# Nanobody edits on a helical surface of a Shewanella isomerase

The nanobody covered two helices and their adjoining loops on 5-carboxymethyl-2-hydroxymuconate Delta-isomerase from Shewanella, a surface with a largely nonpolar middle and charged edges. All structures and binding effects described here were computed, not measured.

Target sequence: MPHVIIEYSQAVAQQVAEAELVKCAHQATEASGLFNPMAIKTRARAYEFFRLGAPEADDFVHITIRLLPGRTEEQKRALSQGVYDAIAAMVEASLSVEVLDLPLSYVKG

Starting nanobody: QVQLQESGGGLVQPGGSLRLSCAASGFTSSIRAERWYRQAPGEEREFVAFIMVRYDVTNYADSVKGRFTISRDNGKNTLYLQMNSLKPEDTAVYFCVATLLGGRKSWGQGTQVTVSS

Predicted complex (target, then binder):
Amino acid sequence: MPHVIIEYSQAVAQQVAEAELVKCAHQATEASGLFNPMAIKTRARAYEFFRLGAPEADDFVHITIRLLPGRTEEQKRALSQGVYDAIAAMVEASLSVEVLDLPLSYVKG
Amino acid sequence: QVQLQESGGGLVQPGGSLRLSCAASGFTSSIRAERWYRQAPGEEREFVAFIMVRYDVTNYADSVKGRFTISRDNGKNTLYLQMNSLKPEDTAVYFCVATLLGGRKSWGQGTQVTVSS
Repeated sequence: MPHVIIEYSQAVAQQVAEAELVKCAHQATEASGLFNPMAIKTRARAYEFFRLGAPEADDFVHITIRLLPGRTEEQKRALSQGVYDAIAAMVEASLSVEVLDLPLSYVKG
Repeated sequence: QVQLQESGGGLVQPGGSLRLSCAASGFTSSIRAERWYRQAPGEEREFVAFIMVRYDVTNYADSVKGRFTISRDNGKNTLYLQMNSLKPEDTAVYFCVATLLGGRKSWGQGTQVTVSS
């Protein structure tokens, strides 16, 4: 744990290869210092169909970071900001990052 | 503020090589990513290559993959573009661009590259 989940409008791939987007988000999460690097899992999914409320925005990137409870609000804020800053330097898009504690249970192998 | 200055442009024969430099000065700790663009006479400005400062990420336009290499000396705050196997189609003014923390961009003035026999 954590799981880093990248959702993006398909045309973002014209700005940067998908593998590089995943690599950037992964490295930024690692740079937070909050996790065992071997525990970080990062994936991305393109959306073919979407609508944005802002008429000037053509594309979006939204990143969800799910983690085990126990980090402080300041740690979670620093994590989301660090990932935001890394991705914002890479792509031009409506960008958002959220950090969510798992609420009940988590099992891994 | 960040100021950028390109250098290393010039005239070169087809098949030749050239190395562009882009020196950054001012508040350089704010630089997060850098890019090269180029613009030929009468054409739109075209993306060439991208590098991140703090992460191991690069990207290239299809037209230059395998021939051009972007790199950065973080200690000198200097961006480079190594251009090999140059073609007449590579003739353009080359611009460096820095993306700063917060998303603002700073542009250099450009350096002319001419590939001609």

Residues were numbered sequentially along each chain, without an antibody numbering scheme. The first target helix carried E20, K23, C24 and Q27, and the second D85, A86, A89 and M90. Each mutant was made from, and compared with, the best design so far, called the working design.

## Contacts around target A89 and M90

The first edit, T99->I, replaced a CDR3 threonine that lay against target A89. The mutant ranked lower, and no reliable binding arrangement emerged. Isoleucine may have been too bulky or too nonpolar for this spot.

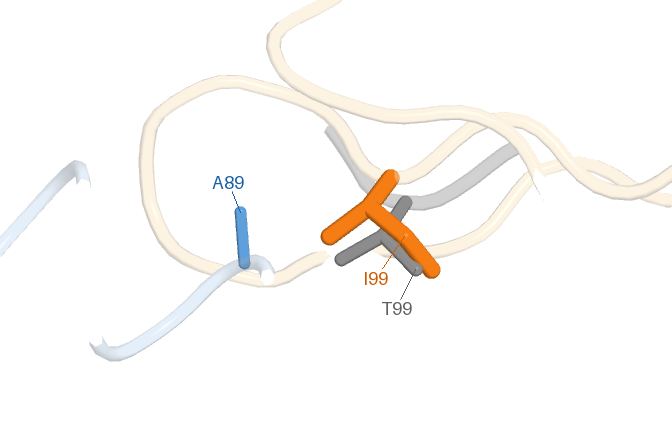
T99->I beside target A89, with the old side chain gray, the new one orange and target residues blue. The close-ups each come from a single predicted structure, whose polar contacts are dashed; a bond that most other predictions lack is treated as absent in the text.

R35->L changed a CDR1 arginine that hydrogen-bonded to the backbone of target M90. This edit was predicted to weaken binding, and left the nanobody's placement uncertain. Leucine has no side-chain donor, which probably cost that bond.

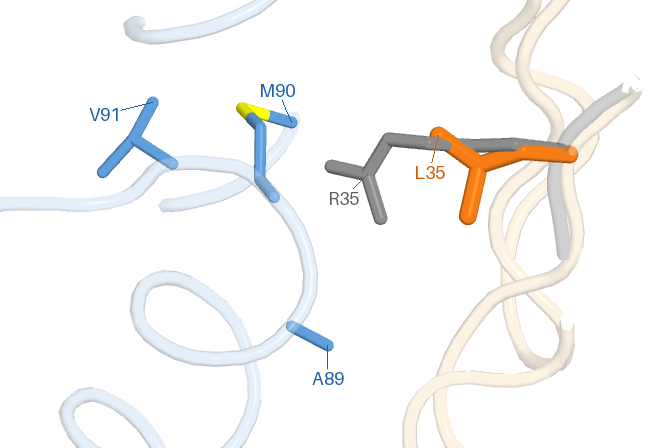
R35->L, overlaid on the earlier pose, near target A89, M90 and V91.

R35->N, F50->A and L101->H together altered the bond to target M90, an aromatic contact with A89 and M90, and a contact with D85, respectively. The result was a poorer predicted binder with no dependable pose. Shorter reach at 35 and lost bulk at 50 were plausible causes, though inseparable from the histidine's effect.

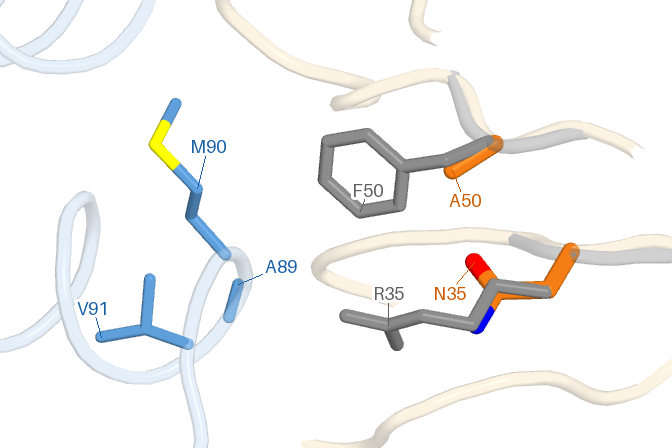
R35->N and F50->A, overlaid on the earlier pose, near target A89, M90 and V91.

On its own, F50->I exchanged the CDR2 ring resting on target A89 and M90 for a branched chain. It ranked lower and could not be placed with confidence. Both residues are hydrophobic, so the ring's size or flat shape probably mattered.

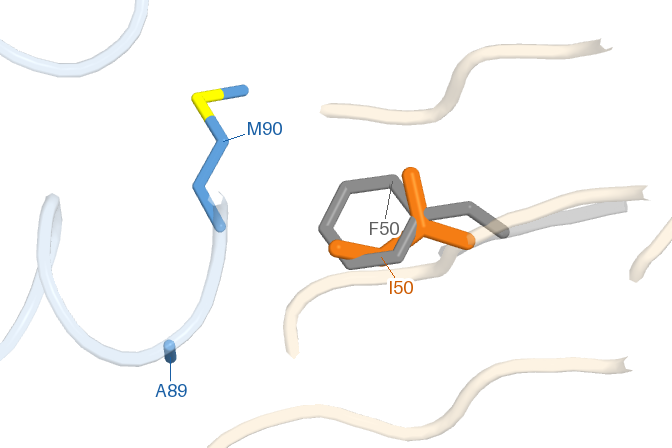
F50->I beside target A89 and M90.

Another mutant combined R32->P, R35->K and Y55->G. Binder R32 had grazed target A89, R35 had bonded to M90, and Y55 had lain across Q27, A28 and A86. Predicted binding weakened, and the pose was unresolved. Lysine kept the charge but lacked arginine's forked donor group, glycine removed a broad contact, and proline may have bent CDR1; any could have contributed.

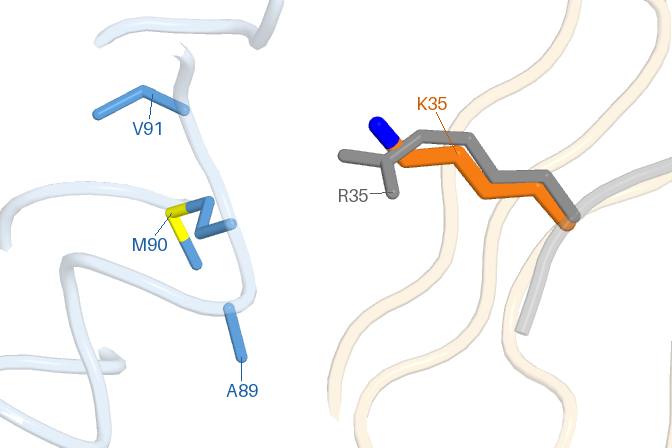
R35->K, overlaid on the earlier pose, near target A89, M90 and V91.

## CDR2, the first helix and neighboring contacts

N59->D changed an asparagine that hydrogen-bonded to the backbone of target Q15. The mutant ranked higher and became the working design. D59 bonded instead to the backbone of target A17, while binder F50 lost its contact with A89. A carboxylate is a strong acceptor and may have suited a backbone NH in this loop.

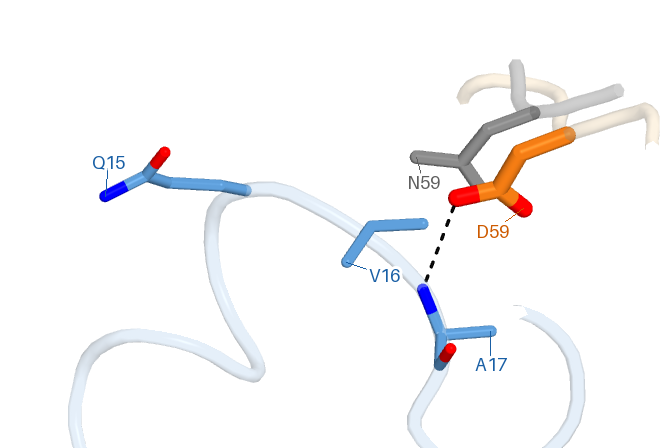
N59->D beside target Q15, V16 and A17.

R32->L, F50->N and M52->V came as a set. Binder R32 had only brushed target A89, F50 had touched M90, and M52 had bridged C24, A86 and M90. This was a far poorer predicted binder, lacking a credible pose. A polar residue at 50 and a shorter one at 52 may have left the nonpolar center underfilled, although neither was tested alone.

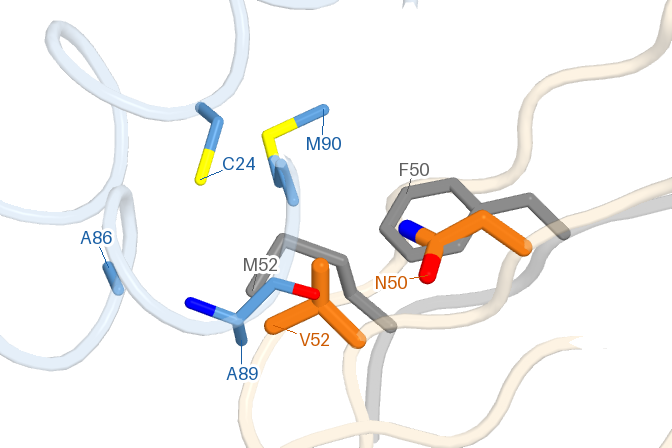
M52->V and F50->N near target C24, A86, A89 and M90.

T58->P replaced a threonine in only marginal contact with target E20. It ranked much lower, with no trustworthy placement. So light a contact did not explain the drop; proline may have distorted the backbone between binder V57 and D59.

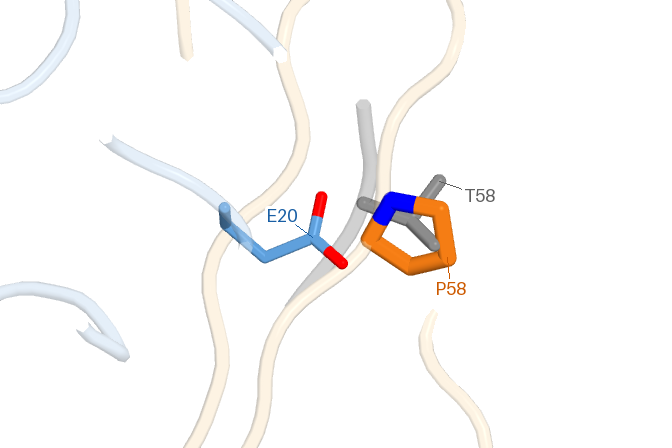
T58->P near target E20.

D56->W changed an aspartate that lay against target K23, formed a salt bridge with it, and made backbone hydrogen bonds with K23 and Q27. The edit was predicted to weaken binding greatly, and the complex was poorly defined. Tryptophan could not pair with the lysine's charge, and its bulk may have disrupted the hydrogen bonds.

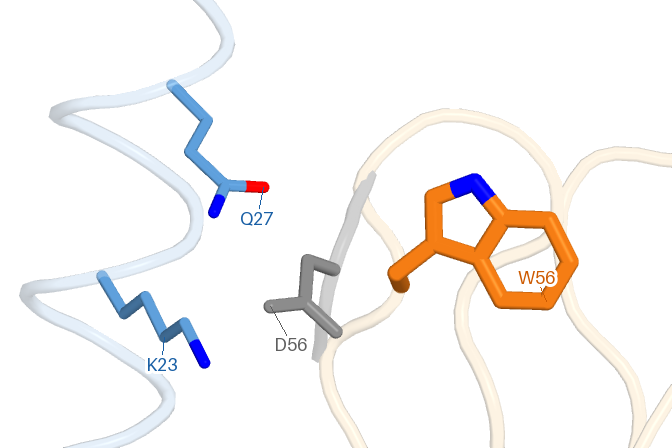
D56->W, overlaid on the earlier pose, near target K23 and Q27.

R35->K, M52->R and L101->N were applied together. In the working design, R35 bonded to the backbone of target A89 and M90, M52 touched C24, A86 and M90, and L101 touched D85. The mutant ranked far lower and had no well-supported pose. Placing a charge in the nonpolar patch at 52 was a plausible cost, but the other edits may have shared responsibility.

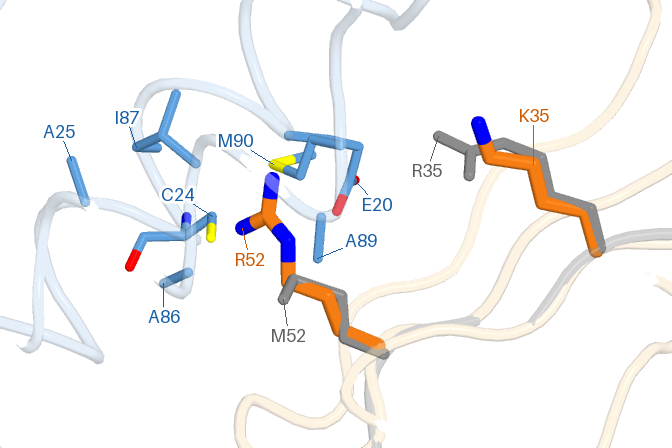
M52->R and R35->K, overlaid on the earlier pose, near target C24, A86, A89 and M90.

A33->T, Y55->H and D56->S altered the residues touching, respectively, target A89, the Q27/A28/A86 patch, and K23 with Q27. Predicted binding weakened sharply, leaving the arrangement in doubt. Serine could not keep the salt bridge, histidine offered a smaller ring, and threonine added bulk; their effects were not separated.

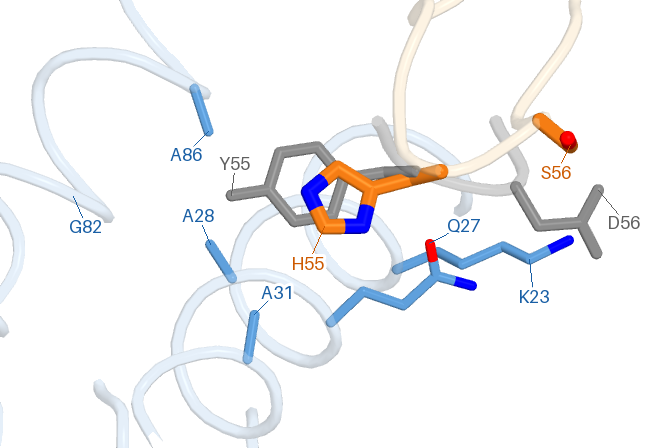
Y55->H and D56->S, overlaid on the earlier pose, near target K23, Q27, A28 and A86.

## CDR3 and the span across both helices

K105->L replaced the CDR3 lysine that formed a salt bridge with target E92. The mutant was a much poorer predicted binder and could not be positioned reliably. Leucine offered the glutamate no countercharge, suggesting that this ion pair helped hold the interface.

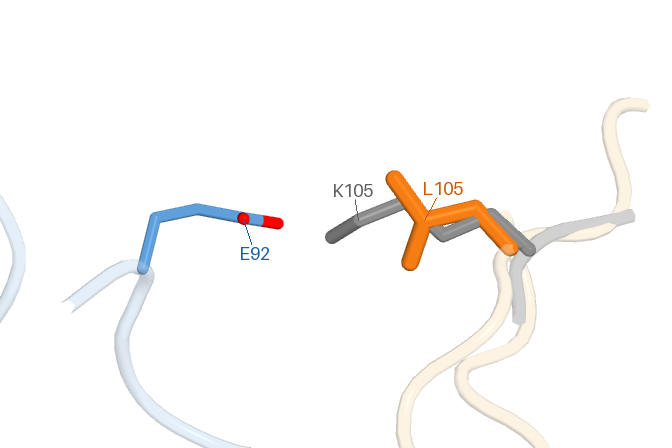
K105->L, overlaid on the earlier pose, near target E92.

V57->R changed a valine nestled against target E20, K23 and C24. It ranked far lower, and no convincing pose was found. Although E20 offered an opposite charge, arginine was probably too large for the site and may have been repelled by K23.

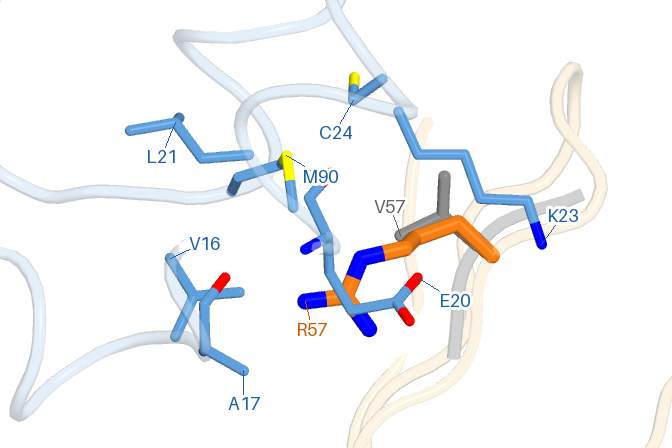
V57->R, overlaid on the earlier pose, near target E20, K23 and C24.

Y55->F removed the hydroxyl from the ring lying on target Q27, A28 and A86. The edit was predicted to weaken binding. F55 kept the same partners, so the contacts did not explain the loss, though the hydroxyl appeared to contribute something.

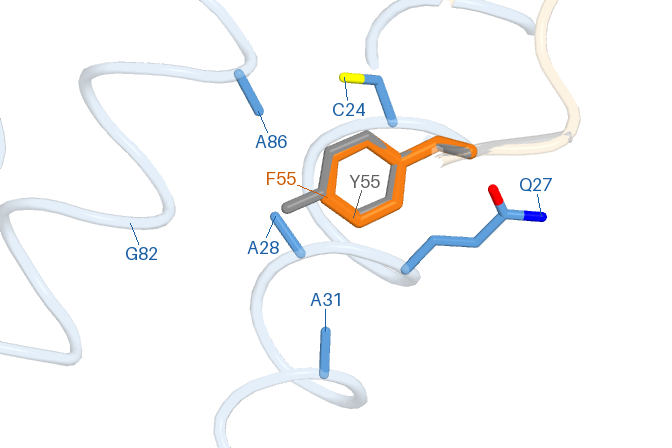
Y55->F near target Q27, A28 and A86.

G103->R added a side chain at a CDR3 position with no consistent target contact. This better predicted binder became the working design. R103 lay against target A88 and L95 and hydrogen-bonded to the backbone of A93. Arginine's long stem probably supplied nonpolar contact while its tip reached a loop carbonyl, extending the interface.

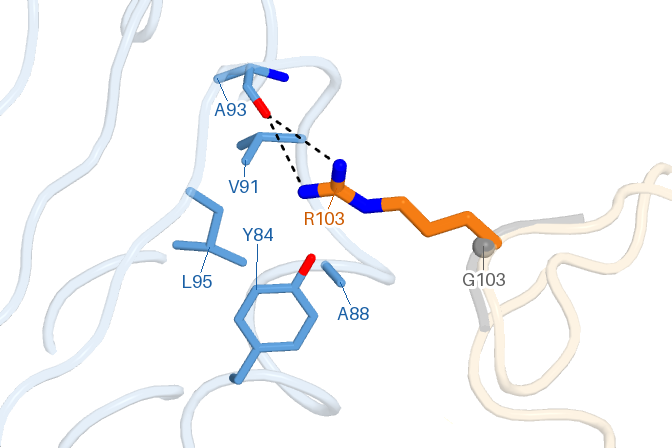
G103->R near target Y84, A88, V91, A93 and L95.

Y55->N put a small amide in place of the ring covering target Q27, A28 and A86. The mutant ranked much lower, and its placement was unclear. Alongside the milder loss with phenylalanine, this suggested that the ring supplied most of tyrosine's contribution.

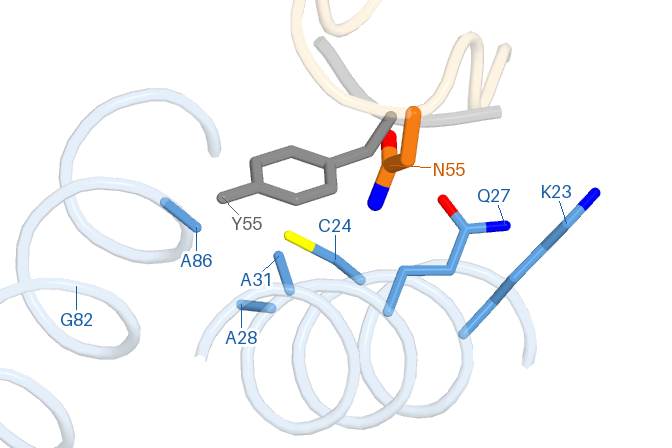
Y55->N, overlaid on the earlier pose, near target Q27, A28 and A86.

R32->I, T99->N and R104->E were combined. Binder R32 and T99 both only skimmed target A89 by this stage, and R104 had no regular partner. The set was predicted to strengthen binding and was carried forward. I32 and N99 both settled against A89, binder A33 lost that contact, and E104 remained unpartnered. Binder Y55 also gained contact with target A31, and R103 a hydrogen bond to the V91 backbone. A closer fit around A89 may have helped, but no single edit could be credited.

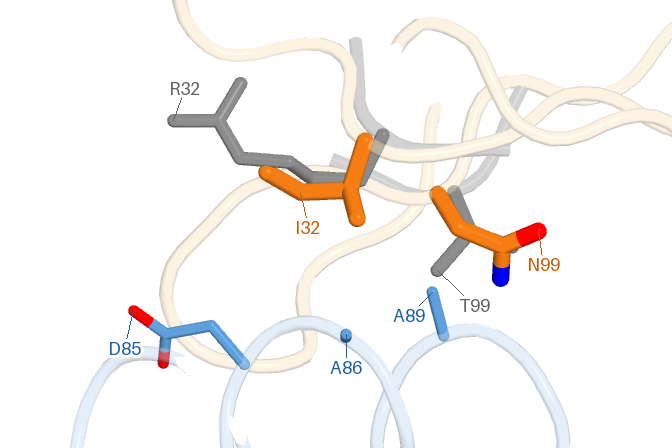
R32->I and T99->N near target D85, A86 and A89.

## What the target wants from a binder

The best design overall carried R32->I, N59->D, T99->N, G103->R and R104->E. It ranked far higher than the starting nanobody, and its predicted interface was moderately confident.

Final nanobody: QVQLQESGGGLVQPGGSLRLSCAASGFTSSIIAERWYRQAPGEEREFVAFIMVRYDVTDYADSVKGRFTISRDNGKNTLYLQMNSLKPEDTAVYFCVANLLGREKSWGQGTQVTVSS

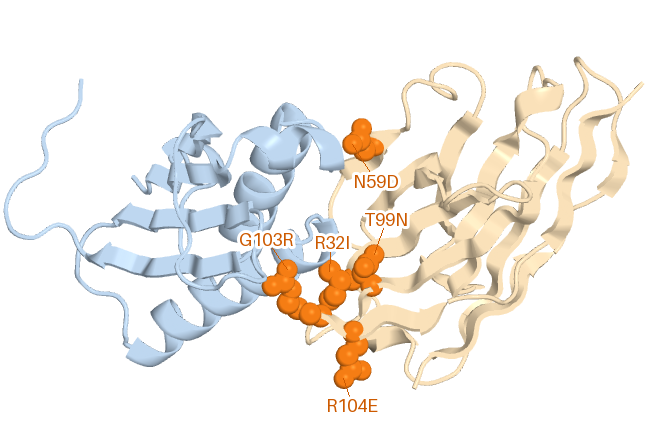
The whole final complex, with the target pale blue, the binder pale orange and side chains that differ from the start as orange spheres.

At the center, the predictions favored an aromatic binder F50 on target M90, tyrosine at 55 across both helices, and a compact V57 beside C24. M52 filled the patch formed by target C24, A86 and M90, and L101 lay on D85, though both were only changed in combinations. I32 and N99 against target A89 were likewise supported only as part of a set.

Around that center, the predictions favored arginines at binder 35 and 103 to reach the target backbone from A89 to A93, and aspartate at 59 for the backbone of A17. They also favored opposite charges at the edges: binder D56 for target K23, and binder K105 for target E92.

The predictions argued against breaking either salt bridge, replacing R35, or trading the rings at 50 and 55 for smaller side chains. They also disfavored arginine at 57, proline at 58 and isoleucine at 99.